The starting design was a helical minibinder of 72 residues, set against a DUF732 domain-containing protein from Mycobacteriaceae. All structures and effects on binding described here were computed, and are best read as informed guesses rather than measurements.

Target sequence: MAHADQASYIQYINDHNLRIPLWTDGQLYGMGVKICMFLHEGMSPQEVSDAQGPTMFLDNMGVIRASQETICPDTLR

Starting binder sequence: SIVDYYLKVIKKVVELHDAGDKEGAKKYLKEQVKDLLEDPDHKQTAEQIQKMILFAIDNDDMDIFRDVLENN

The binder lay across two largely nonpolar loop segments of the target, Ile20 to Trp23 and Pro54 to Leu58, and its third helix made most of the contact. From that helix, Gln44 rested on Leu58, Ile49 on Ile20 and Leu22, Met52 on Trp23, Pro54, Thr55 and Met56, and Phe55 on Pro54. The binder's Gln48 touched Ile20 and Leu58 while hydrogen bonding to the target backbone at Thr55 and Phe57. In the first helix, Val3 and Tyr6 met the target's Pro21 and Leu22, respectively. In the fourth, Ile64 met Met56, and Phe65 and Val68 lay against Trp23.

## Mutant 1: Q44R

Q44R came out ahead of the starting design in the prediction and became the incumbent. Glutamine and arginine at this third-helix position both lay against the target's Leu58. Arginine offers greater reach and a positive charge, but no new contact appeared to explain the gain.

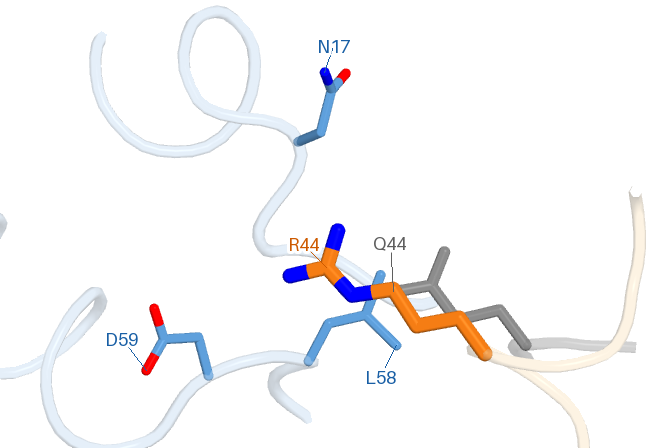
Q44R near the target's Asn17, Leu58 and Asp59, with the old side chain gray, the new one orange and target residues blue. These views use one predicted model apiece and draw its polar contacts as dashes; a bond that most other predictions lack is treated as absent in the text.

## Mutant 2: M52L

With M52L, the design was expected to be a stronger binder, and the replacement was kept. Leucine preserved methionine's contacts with the target's Trp23, Pro54 and Thr55 but not Met56. Elsewhere, the binder gained hydrogen bonds from the Ile64 backbone to Trp23 and from Asn71 to Gln27, while Val3 left Pro21. The more compact side chain may have let the fourth helix settle against the target.

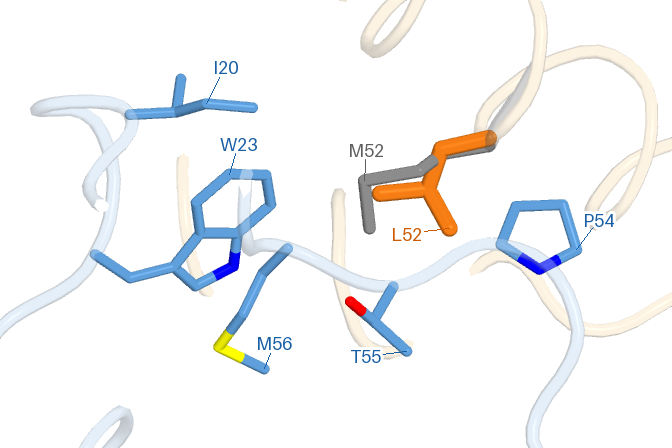
M52L among the target's Ile20, Trp23, Pro54, Thr55 and Met56.

## Mutant 3: F55Y

F55Y brought a large predicted loss. The binder's Phe55, in the third helix, had lain against the target's Pro54, a common pairing of aromatic and proline rings. With tyrosine, the complex could not be modelled reliably. The added hydroxyl may have lacked room or a hydrogen-bonding partner.

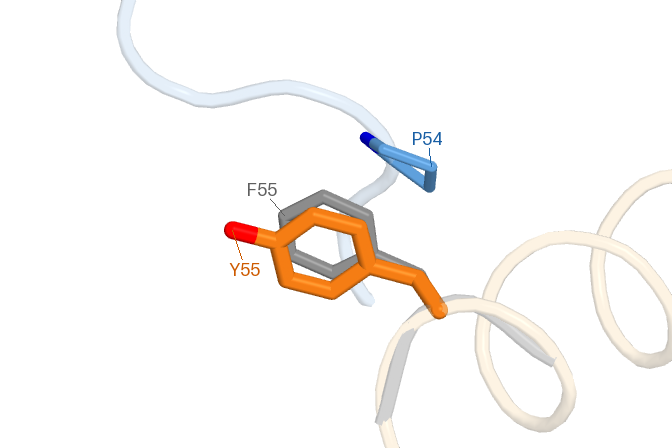
F55Y, overlaid on the earlier design's pose, beside the target's Pro54.

## Mutant 4: Q48R

The Q48R mutant fell far behind in the prediction. Glutamine had combined nonpolar contact with the target's Ile20 and Leu58 with hydrogen bonds to the backbone of Thr55 and Phe57, whereas arginine yielded no dependable binding arrangement. A glutamine amide can both donate and accept hydrogen bonds, and the longer, donor-only arginine probably could not reproduce that fit.

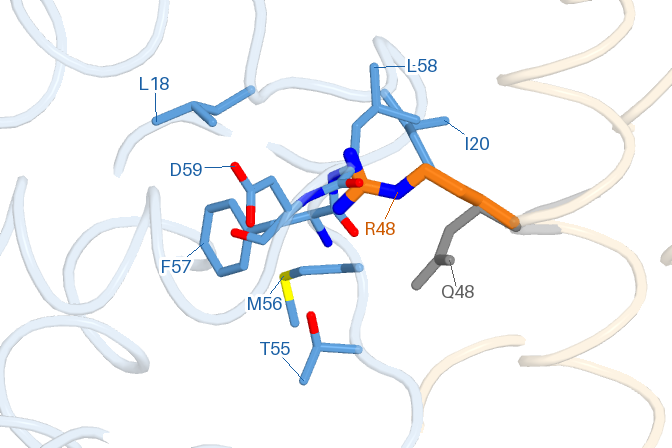
Q48R, overlaid on the earlier design's pose, with the target's Leu18, Ile20 and Thr55 to Asp59.

## Mutant 5: L54D

L54D was expected to give a weaker binder. Neither leucine nor aspartate at this third-helix position had lasting contact with the target. Nevertheless, the hydrogen bonds from the binder's Ile64 to Trp23 and Asn71 to Gln27 disappeared, and Val3 returned to Pro21. Aspartate is a poor helix former, so it may have acted indirectly by disturbing the main binding helix.

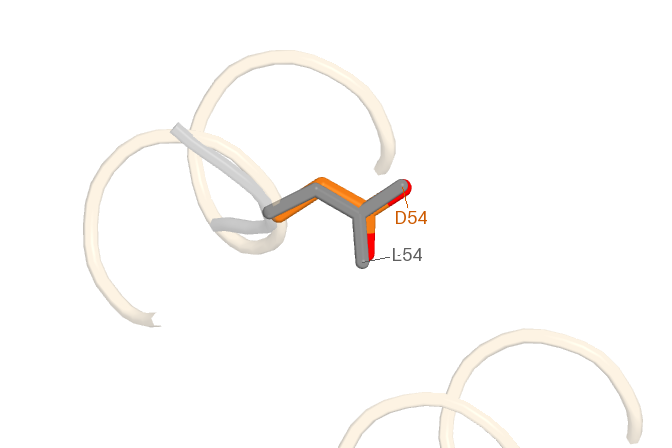
L54D, with no target residue near enough to be drawn.

## Mutant 6: L52E

A large predicted loss followed L52E. Leucine had sat among the target's Trp23, Pro54 and Thr55, and with glutamate no trustworthy placement of the binder emerged. Burying a carboxylate in such mostly nonpolar surroundings would be costly, which probably accounted for the result.

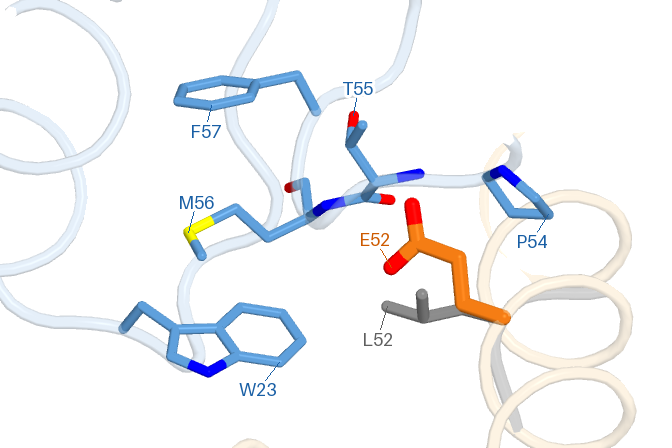
L52E, overlaid on the earlier design's pose, with the target's Trp23 and Pro54 to Phe57.

## Mutant 7: V68A

V68A was a predicted gain, and this mutant became the incumbent. Although smaller, alanine in the fourth helix touched the target's Leu22 and Trp23 just as valine had. Around it, the binder's Val3 regained Pro21, Leu7 took over from Tyr6 on Leu22, and Leu52 exchanged Trp23 for Met56. Less bulk, together with alanine's preference for helices, may have allowed a better seating against the loop.

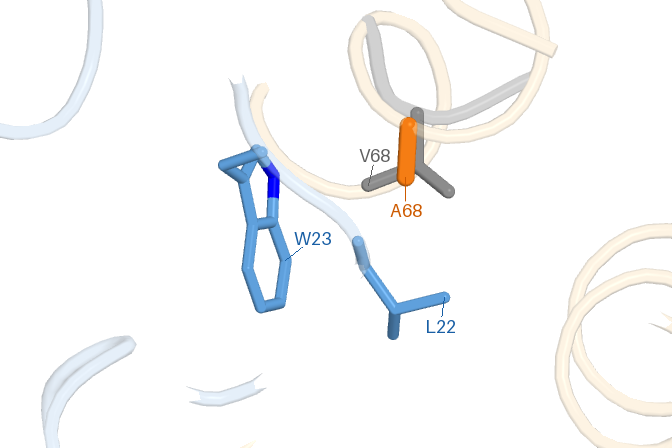
V68A beside the target's Leu22 and Trp23.

## Mutant 8: Q48R

Tried on the new incumbent, Q48R was again expected to be a much weaker binder. Arginine still touched the target's Ile20 and Leu58 and bonded to the Phe57 backbone, but it lost glutamine's packing against Phe57 and its hydrogen bond to the Thr55 backbone. The binder's Leu52 also left Met56, and Asn72 replaced Asn71 in bonding to the Leu22 backbone. These changes supported the inference that glutamine's length and amide matched this loop closely.

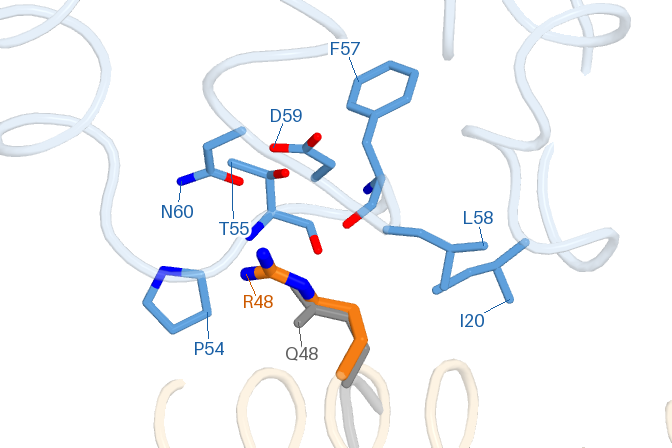
Q48R with the target's Ile20, Pro54, Thr55 and Phe57 to Asn60.

## Mutant 9: F55Y

F55Y, now combined with Ala68, came out far behind in the prediction. Phenylalanine had still covered the target's Pro54, and tyrosine once more left the binder's position uncertain. The repetition suggested that the site disfavored the hydroxyl itself.

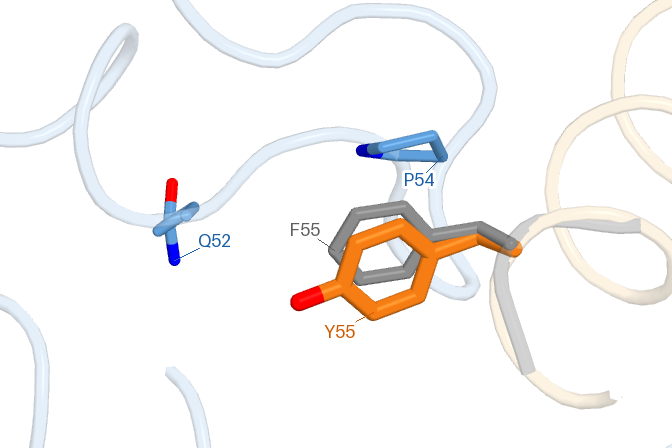
F55Y, overlaid on the earlier design's pose, near the target's Gln52 and Pro54.

## Mutant 10: Q32K

Q32K left predicted binding essentially unchanged and was not adopted. This position in the binder's second helix stayed clear of the target with either residue, so exchanging one long polar side chain for another had little apparent consequence.

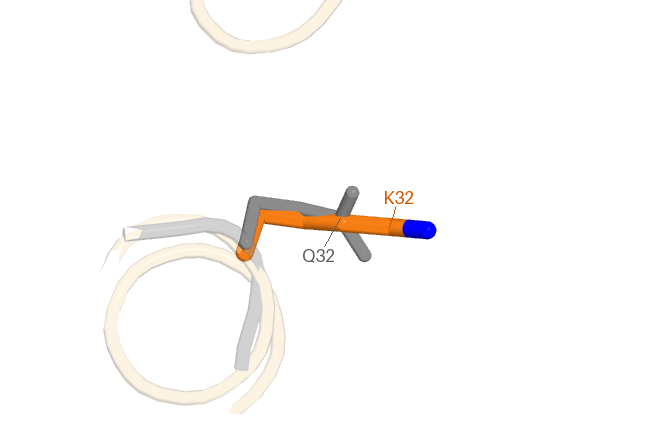
Q32K, with no target residue within drawing range.

## Mutant 11: D67N

For D67N, the prediction was a large loss. Aspartate in the fourth helix had only grazed the target's Trp23 and Gln27, and asparagine grazed Gln27 alone. The binder's Asn71 also lost its hydrogen bond to the Leu22 backbone. The negative charge may have helped to hold this helix in position, but such small contact changes did not fully explain the size of the effect.

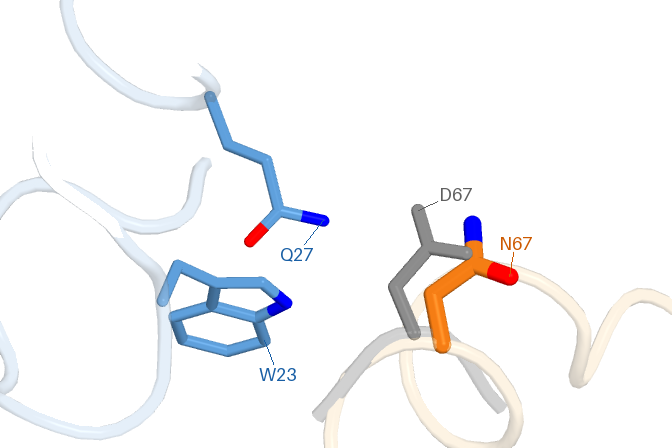
D67N near the target's Trp23 and Gln27.

## Mutant 12: L52M

The reversion L52M came out about level in the prediction, so leucine stayed. Methionine kept the contacts with the target's Pro54, Thr55 and Met56 and added Trp23, while the binder's Ile64 reached Met56. The extra contact brought no evident benefit. Leucine's earlier advantage therefore seemed to depend on the surrounding sequence, which now included Ala68.

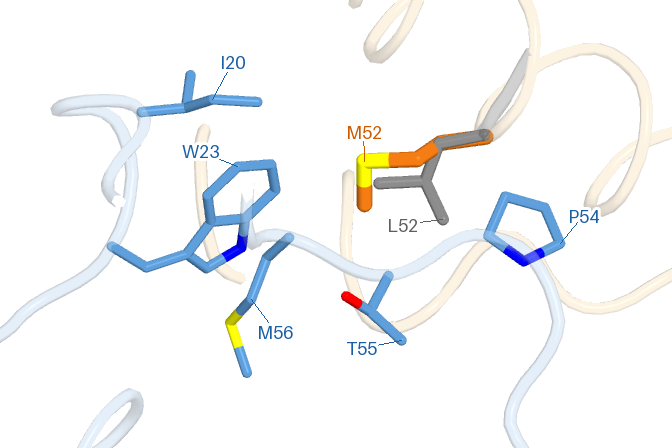
L52M among the target's Ile20, Trp23, Pro54, Thr55 and Met56.

## Mutant 13: L52S

L52S was expected to make a far weaker binder. Where leucine had packed against the target's Pro54, Thr55 and Met56, serine gave no convincing model of the complex. Being small and polar, it probably left unfilled a space that leucine and methionine could both occupy.

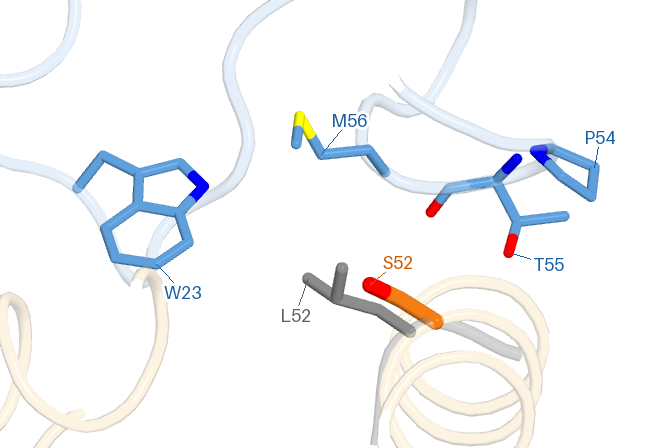
L52S with the target's Trp23, Pro54, Thr55 and Met56.

## Mutant 14: T45K

T45K put the design far behind in the prediction. The binder's Thr45, in the third helix, had rested on the target's Ile20, and the lysine mutant could not be placed with confidence. A long, charged side chain was presumably hard to accommodate against this nonpolar residue.

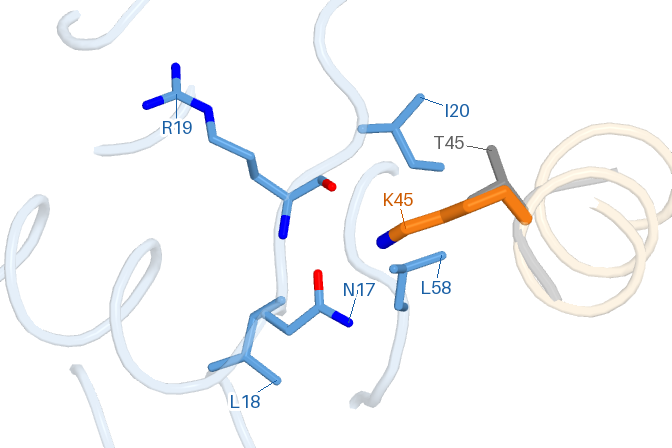
T45K, overlaid on the earlier design's pose, with the target's Asn17 to Ile20 and Leu58.

## Mutant 15: T45V

T45V came out ahead in the prediction and was carried forward. Valine has nearly the shape of threonine, with a methyl group in place of the hydroxyl. It kept the contact with the target's Ile20 and added Leu58. Taken with the lysine result, this suggested that the position favored a compact, nonpolar side chain.

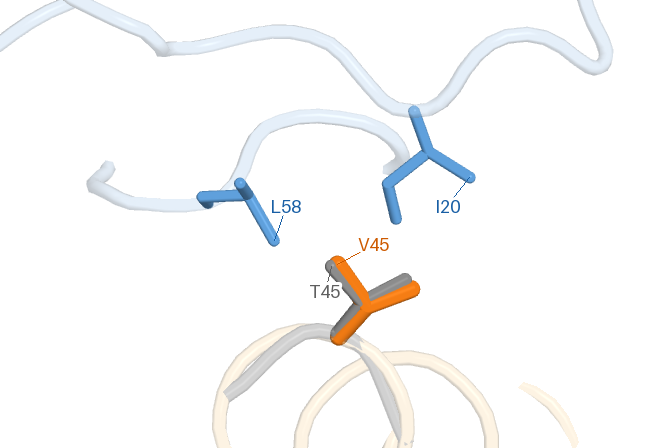
T45V beside the target's Ile20 and Leu58.

## Mutant 16: R44Q

Restoring glutamine through R44Q caused a large predicted loss. In the incumbent, Arg44 both lay on the target's Leu58 and hydrogen bonded to the backbone of Asn17, whereas glutamine kept only Leu58. The binder's Asn71 also lost its bond to the Leu22 backbone, although Ala68 gained contact with that residue. Arginine's reach to Asn17 offered a plausible reason for its advantage, though that bond had not been seen when arginine was first introduced.

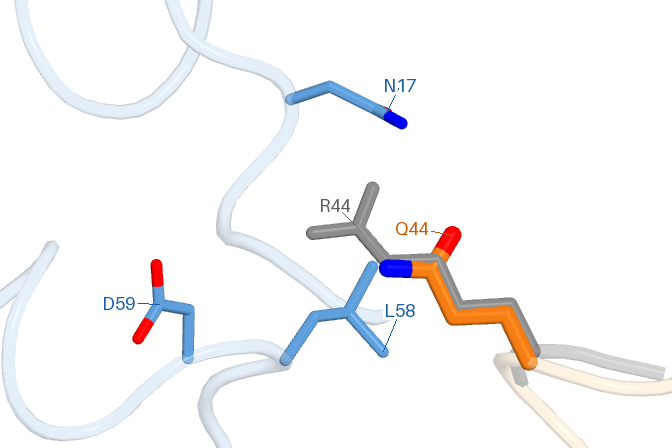
R44Q near the target's Asn17, Leu58 and Asp59.

## Mutant 17: L52I

The L52I mutant was expected to be a much weaker binder. Isoleucine retained leucine's contacts with the target's Pro54 and Thr55 but missed Met56. That loss alone was an incomplete explanation, since leucine had also lacked Met56 when first introduced. Isoleucine branches next to the backbone, unlike leucine and methionine, so its shape probably suited the site poorly despite its nonpolar character.

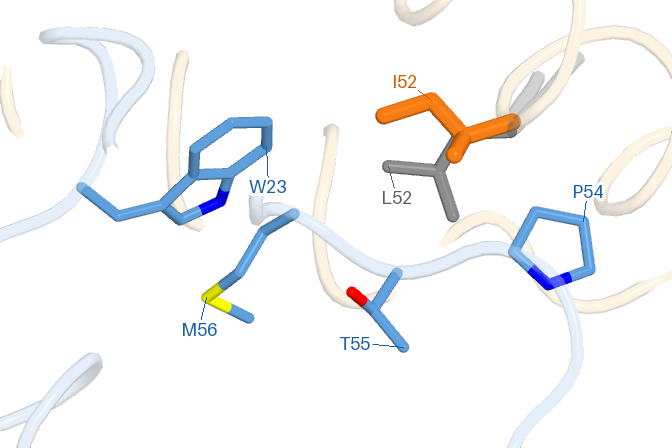
L52I with the target's Trp23, Pro54, Thr55 and Met56.

## The final design and the target's preferences

The best design overall was mutant 15, which carried Q44R, T45V, M52L and V68A. It came out far ahead of the starting design in the prediction, with a confidently modelled interface.

Final binder sequence: SIVDYYLKVIKKVVELHDAGDKEGAKKYLKEQVKDLLEDPDHKRVAEQIQKLILFAIDNDDMDIFRDALENN

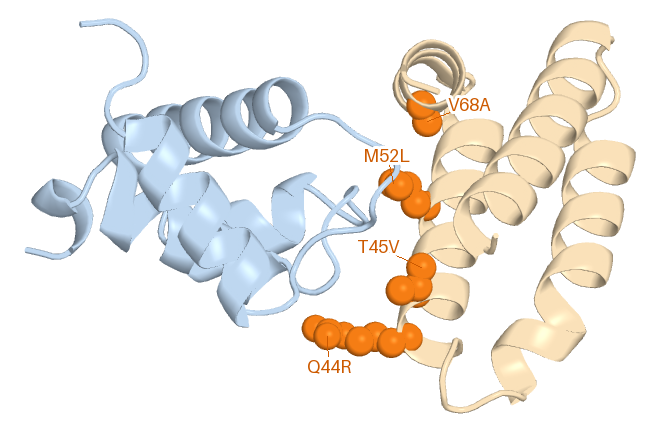
The whole final complex, with the target pale blue, the binder pale orange and the side chains that differ from the start as orange spheres.

The predictions favored an interface carried by the binder's third helix, combining fitted nonpolar side chains with hydrogen bonds to the target's loop backbone. They preferred arginine at position 44, reaching Asn17, and valine at 45, against Ile20 and Leu58. Position 48 called for glutamine, bonded to Thr55 and Phe57. Position 52 took leucine or methionine against Pro54 to Met56, and position 55 phenylalanine over Pro54.

Around the target's Trp23, the predictions favored a small alanine at binder position 68 and the retention of Asp67. The binder's Val3, Leu7, Ile49, Lys51, Ile64, Phe65 and Asn71 completed the modelled interface, but were never varied.

The predictions argued against glutamine at 44, lysine at 45, arginine at 48, tyrosine at 55 and asparagine at 67, as well as aspartate at 54 despite its lack of steady target contact. At position 52, they favored avoiding charged, small polar and beta-branched side chains, since that site appeared to need both nonpolar bulk and a matching shape.